Client: A phenylalanine on a strand of this SET domain-containing protein-lysine N-methyltransferase meets a nanobody's framework, CDR2 and CDR3 at once. What surrounds it?

Target: MDVSTYISQKGKKGAKSKIEGRGLLAVKPIKKGEIVAIKGGHIIDWETLKKHEKLIGASYLQIADDFILAPLTKSEIDKVMMFLNHSCSPNVGVRGEITFVAMRDIKAGEELTIDYAMIDDNNYRMKCSCGARNCRKVVTGKDWKRKDLQRKYGNYFSTFLLAKIKREK

Starting nanobody: EVQLVESGGGLVQAGESLRLSCAASGSNVRIYIMGWYRQPPGKQREGVAAILIDGSTAYAESVKGRFAISKANAKNTVYLQMNSLRPEDTAVYYCKVFGSIPDYWGQGTQVTVSS

A model of the two together, with the target as the first chain:
Amino acid sequence: MDVSTYISQKGKKGAKSKIEGRGLLAVKPIKKGEIVAIKGGHIIDWETLKKHEKLIGASYLQIADDFILAPLTKSEIDKVMMFLNHSCSPNVGVRGEITFVAMRDIKAGEELTIDYAMIDDNNYRMKCSCGARNCRKVVTGKDWKRKDLQRKYGNYFSTFLLAKIKREK
Amino acid sequence: EVQLVESGGGLVQAGESLRLSCAASGSNVRIYIMGWYRQPPGKQREGVAAILIDGSTAYAESVKGRFAISKANAKNTVYLQMNSLRPEDTAVYYCKVFGSIPDYWGQGTQVTVSS
């Protein structure tokens, strides 16, 4: 059994990013609704993530309050990482918890990006360098609570976040 | 299309054990992650335990050390062993397949733990 993340053949992972470090680049046109990635890795909890945080870095995905997908060995890191950088003007959203889809038609040459608001409910905080005109400057693990983002992204939030959003309405 | 059937719920006293099972059936869709959620009375549904096809597991903090998730290899069946049950474990327990579109949930099985 392979824990590798699936990346569409229309994407090239690990390409030079205009946002931060390495990213996921469209090398062919991608239509709205197409799957661009399906996250792999081992399922772990927050305690295990903290124990291995130097190894794992940013290559994890939260899929529920206490469920996380991540690599556990150095050789798994490149296999598991999606290379999806944050953008405040993203082109990728979530279907379910681990399936990432184009929210619009995407041209070859575009970087594939996601707003971390669609995938995180945690305590992190970072300065955003995405370069979008509508950049909110600071991105947090609580951004899913913002009503403007809820309207903007609709049903493209991870399922565990959609459940929280619907209950708060 | 996938169908999920939970079983094993019931009424027990605090400190006792129950074992839940969930069998997935249906199309040839490969199932990567299965898990258990629960909905306590008056609260939102919360994750309890999940297991990946490679056997790795995760648990909600509230159940660590008391609950164990496992799978039957060739059957797309998962089990939740619930030990040292407490009244706060009272909930409808749901089986879930992750990563499918649409989401597949079971109908739920009631677990009631009396003090």
């Amino acid at each position: 059994m392979d824990v590798s993340t699936y990346i569409s053949q229309k994407g090239k992972k690990g390409a030079k990013s205009k946002i931060e470090g390495r990213g996921l680049l469209a090398v062919k046109p991608i239509k709205k609704g197409e799957i661009v990635a399906i996250k792999g890795g081992h399922i772990i909890d927050w305690e295990t993530l903290k124990k291995h945080e130097k190894l794992i870095g940013a290559s994890y995905l939260q899929i529920a309050d206490d469920f996380i997908l991540a690599p556990l060995t150095k050789s798994e890191i490149d296999k598991v990482m999606m290379f999806l950088n944050h953008s405040c003007s993203p082109n990728v959203g979530v279907r379910g918890e681990i399936t990432f889809v184009a929210m619009r038609d995407i041209k070859a040459g575009e970087e594939l990006t996601i707003d971390y608001a669609m995938i995180d409910d945690n305590n992190y905080r970072m300065k955003c360098s995405c370069g979008a005109r509508n950049c909110r400057k600071v991105v947090t693990g609580k951004d899913w609570k913002r009503k403007d983002l809820q309207r903007k992204y609709g049903n493209y939030f991870s399922t565990f976040l959609l459940a929280k959003i619907k209950r708060e309405k | 299309e996938v169908q999920l059937v939970e079983s094993g719920g019931g009424l027990v006293q605090a400190g006792e054990s129950l074992r839940l099972s969930c069998a997935a059936s249906g199309s040839n869709v490969r199932i990567y992650i299965m898990g258990w959620y629960r909905q306590p009375p008056g609260k939102q549904r919360e994750g309890v335990a999940a297991i990946l096809i490679d056997g790795s597991t995760a648990y909600a903090e509230s159940v660590k050390g008391r609950f164990a998730i496992s799978k039957a290899n060739a059957k797309n069946t998962v089990y939740l062993q619930m030990n040292s049950l407490r009244p706060e474990d009272t909930a409808v327990y749901y089986c879930k397949v992750f990563g499918s579109i649409p989401d597949y949930w079971g109908q739920g099985t009631q677990v009631t733990v009396s003090s």

Consultant: That is target F67. The binder's CDR2 also lies along the target's H42–I44 strand, while CDR3 reaches target R95, E97 and T99. The structures are computed rather than measured, so read every effect on binding as a prediction. Each mutant is compared with the parent sequence, meaning the best design so far.

Client: What does S56A/I101L do to the binder?

Consultant: It ranks lower. In CDR2, S56 rests against target H42 and hydrogen-bonds to the I43 backbone; in CDR3, I101 touches target R95. Losing the serine hydroxyl may matter, but the mutant has no reliable pose, and this pair cannot separate the substitutions.

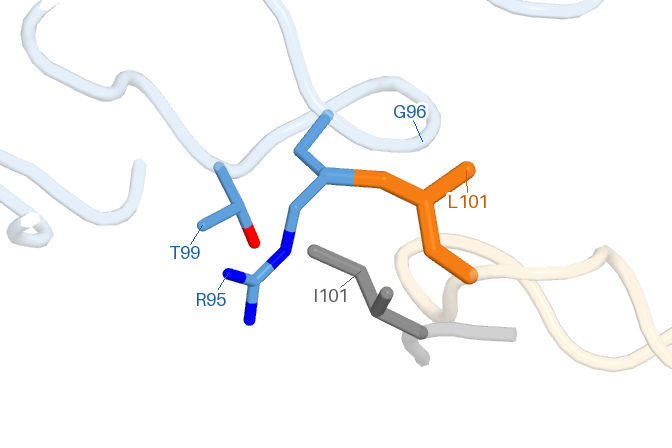
I101L near target R95, G96 and T99, with the old side chain gray, the new one orange and target residues blue. In every panel, a dashed line is a polar contact in that particular model; the discussion ignores those that don't recur across predictions.

Client: And F98P, in CDR3?

Consultant: Predicted binding is far weaker. The binder's F98 ring lies against target I63, F67 and E97. The mutant's placement is uncertain, but proline probably empties that largely hydrophobic patch and may distort the loop.

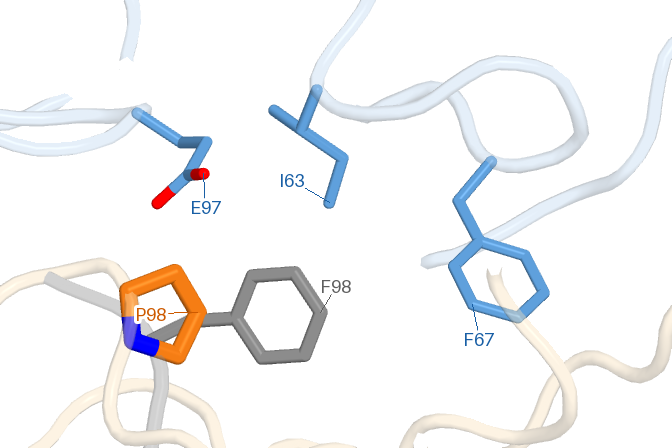
F98P beside target I63, F67 and E97.

Client: How about K96N, nearby?

Consultant: This mutant ranks lower. Binder K96 forms a salt bridge with target E97, which a short, neutral asparagine cannot reproduce. That is the likely cost, though no dependable pose confirms it.

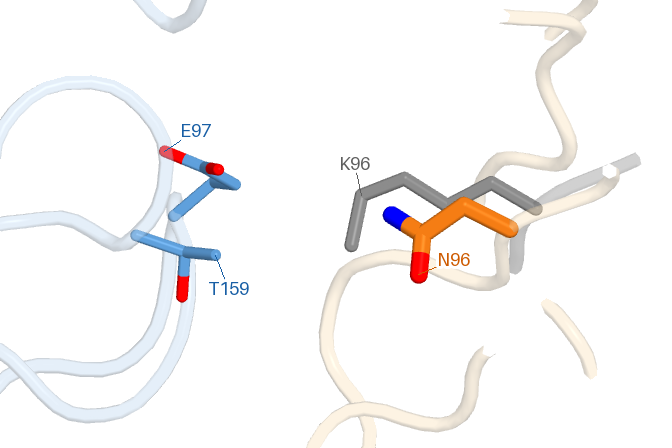
K96N with target E97 and T159.

Client: What happens with A58L in CDR2?

Consultant: It is predicted to bind far more weakly. The alanine nestles among target I43, I44, D45 and F67. I infer that leucine is too bulky for that space, although its own contacts are unresolved.

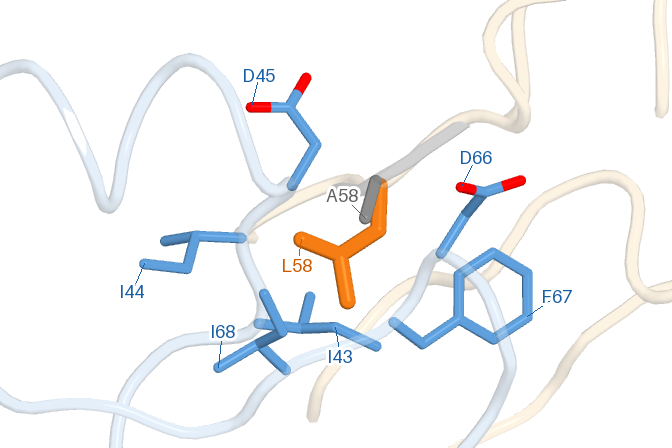
A58L laid onto the earlier design's pose, among target I43, I44, D45 and F67.

Client: Does S56N change anything?

Consultant: The ranking is about level, and the parent sequence stays. Asparagine only grazes target H42 and I43, giving up serine's backbone hydrogen bond, and binder D103 loses its bond to target T159. The contacts don't explain why this costs so little.

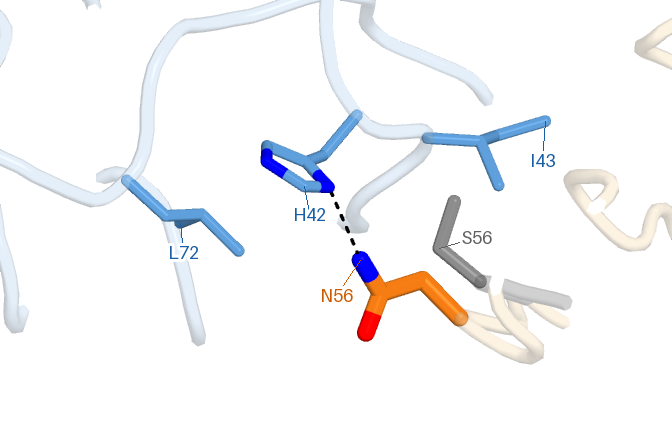
S56N near target H42, I43 and L72.

Client: What about S56T/F98Y?

Consultant: Together they rank lower. Threonine adds a methyl where serine meets target H42 and I43, and tyrosine adds a hydroxyl where phenylalanine meets I63, F67 and E97. Either could crowd its site, but the mutant cannot be placed with confidence and neither substitution is isolated.

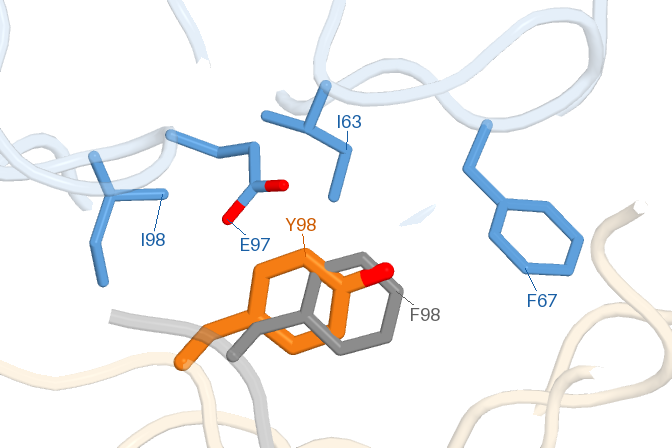
F98Y beside target I63, F67, E97 and I98.

Client: And I33T/D103E, in CDR1 and CDR3?

Consultant: Weaker binding is predicted. Binder I33 touches target L69, while D103 hydrogen-bonds to target T159 and sits near the like-charged E97. Threonine offers less hydrophobic surface, and glutamate retains the possible repulsion. Without a trustworthy pose, either remains a suspect.

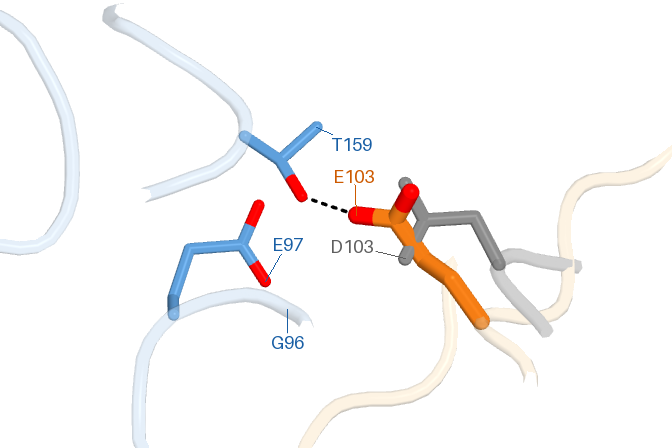
D103E with target G96, E97 and T159.

Client: How does D54E, in CDR2, fare?

Consultant: It ranks far higher and becomes the parent sequence. Aspartate hydrogen-bonds to target H42, whereas glutamate lies against target M1; binder L52 also loses contact with target I43. The extra methylene may help it reach the start of the target chain, though these contacts hardly account for so large a gain.

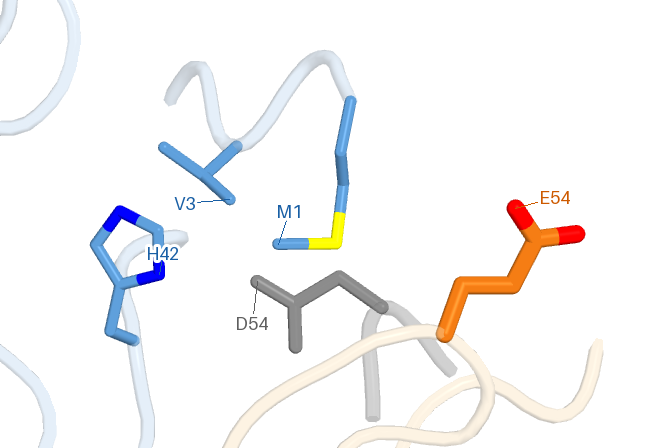
D54E near target M1, V3 and H42.

Client: What does A50V do on that background?

Consultant: The mutant ranks far lower. Valine touches target I43 and F67, just as this CDR2 alanine does, but its surroundings shift. Binder Y32 gains contact with target I98, and binder I33 and L52 with target I43, while binder F98 parts from target F67. The added bulk seems to disturb aromatic packing that the new contacts cannot replace.

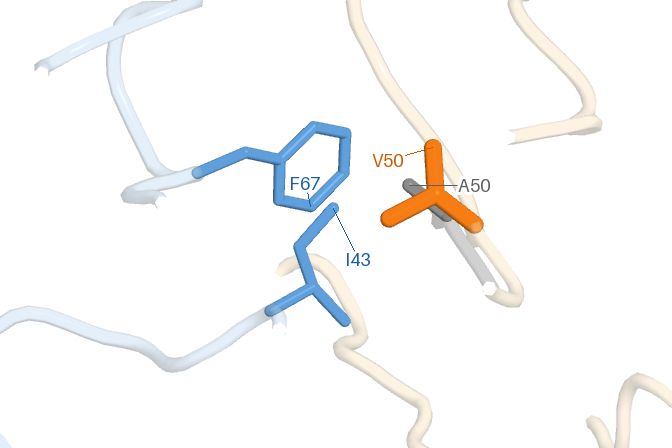
A50V beside target I43 and F67.

Client: And G55K, in the same loop?

Consultant: Predicted binding is essentially unchanged, so glycine stays. Lysine settles against target M1, which glycine only brushes. A flexible side chain meeting a chain end may simply be worth little.

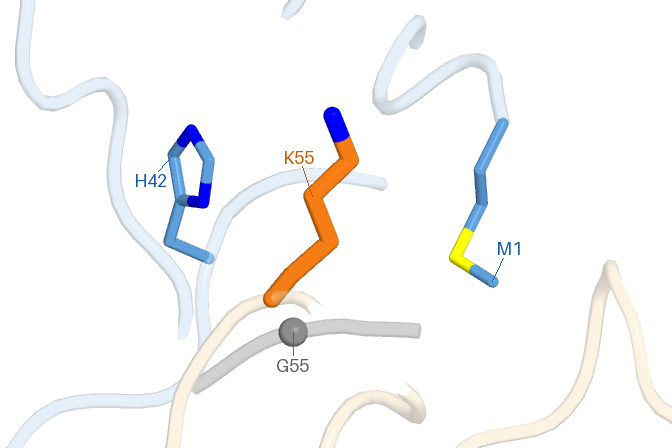
G55K with target M1 and H42.

Client: What about T57P?

Consultant: That one ranks lower. Both residues scarcely reach target I43, but the neighboring binder S56 loses its packing and backbone hydrogen bond there, while binder Y32 gains a bond to the target G41 backbone. Proline probably reshapes CDR2. The lost bond alone is a poor explanation, since S56N gives it up without a clear penalty.

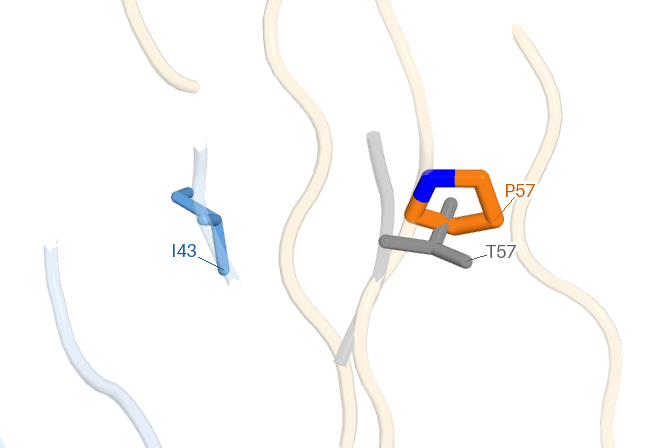
T57P near target I43.

Client: How does A50I compare with the parent sequence?

Consultant: It is predicted to bind far more weakly. No credible pose emerges to replace alanine's fit against target I43 and F67. Taken with valine, this suggests there is room for a methyl but not for a branched side chain.

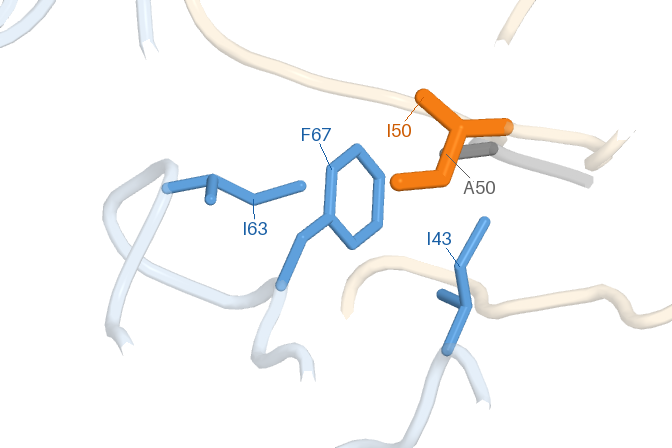
A50I among target I43, I63 and F67.

Client: And S100P, in CDR3?

Consultant: It ranks higher and joins D54E in the parent sequence. Serine has no consistent partner, whereas proline rests on target I38 and its backbone hydrogen-bonds to target T99. Framework Y37 also picks up contact with target F67. The ring plausibly supplies hydrophobic surface while holding the loop in a suitable shape.

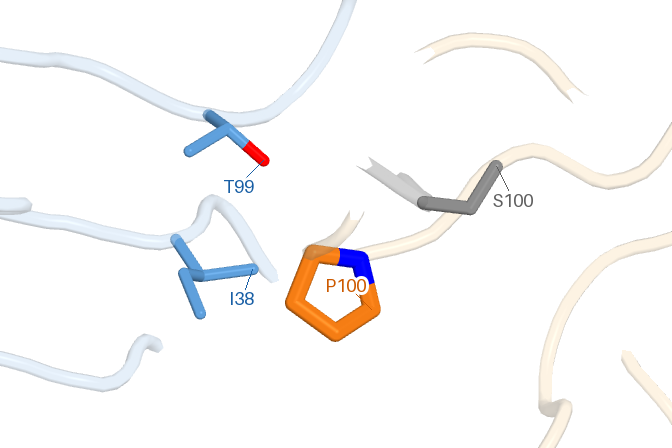
S100P near target I38 and T99, with the old binder laid onto the new pose.

Client: What does I101L do by itself?

Consultant: It ranks about the same and is not kept. In this parent sequence, isoleucine has no stable target contact, and leucine merely skims target T99. That points toward S56A as the trouble in the earlier pair, although the background differs.

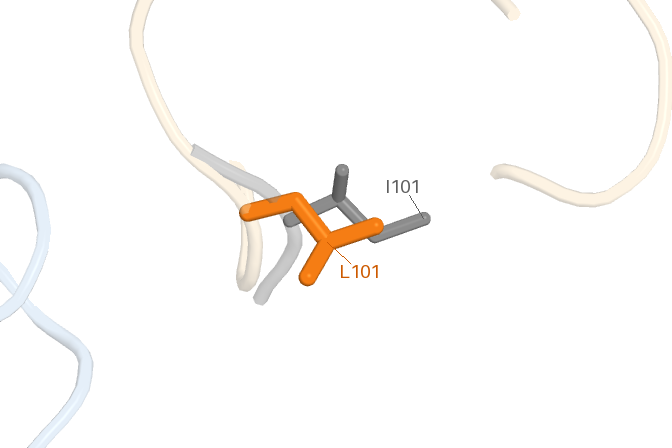
I101L, with no target residue close enough to be drawn.

Client: What about L52Q/T57F, both in CDR2?

Consultant: The pair is predicted to bind more tightly and is carried forward. Leucine touches target M1; glutamine instead lies against V3 and I43 and hydrogen-bonds to the G41 backbone. Binder E54 gains packing on target M1 and V3 and a hydrogen bond to H42. Phenylalanine, like threonine, hardly meets target I43. The contacts suggest a role for glutamine's amide, but neither substitution is tested alone.

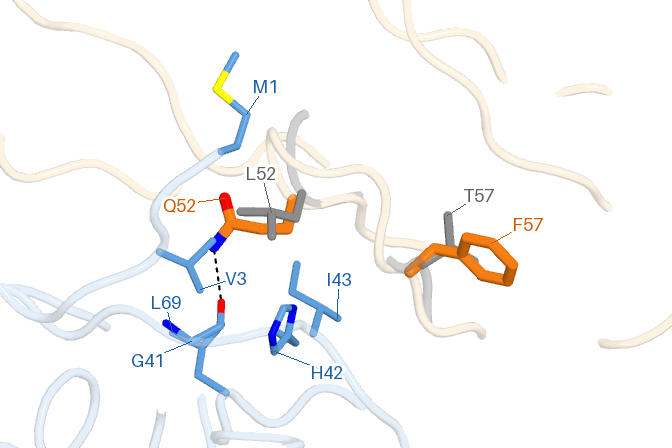
L52Q/T57F with target M1, V3, G41, H42 and I43.

Client: Which design is best overall?

Consultant: The one carrying L52Q/D54E/T57F/S100P. It ranks far higher than the start, and its interface is modeled with confidence.

Final nanobody: EVQLVESGGGLVQAGESLRLSCAASGSNVRIYIMGWYRQPPGKQREGVAAIQIEGSFAYAESVKGRFAISKANAKNTVYLQMNSLRPEDTAVYYCKVFGPIPDYWGQGTQVTVSS

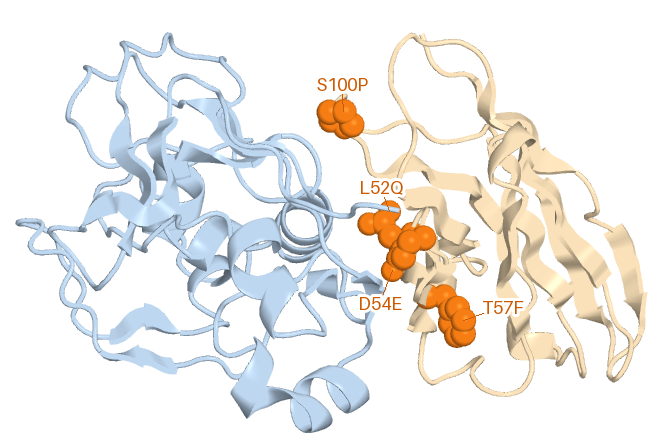
The whole final complex, target pale blue and binder pale orange, with side chains that differ from the start as orange spheres.

Client: So what does this target want from a binder?

Consultant: Around target F67, the predictions favor a snug fit: small alanines at binder positions 50 and 58, and phenylalanine at 98. Elsewhere in CDR3, they favor positively charged K96 opposite target E97, and P100 against target I38 with a backbone bond to T99.

In CDR2, they favor polar side chains with reach. Glutamate at 54 meets target M1, V3 and H42, and glutamine at 52, tested only alongside F57, finds the target G41 backbone. Serine suits binder position 56, with asparagine tolerated, while G55K and I101L make little difference.

They argue against branched bulk at binder positions 50 and 58, proline at 57 or 98, and removing the charge at 96. Extra contacts alone are no guarantee, especially when they come at the expense of the packing around target F67.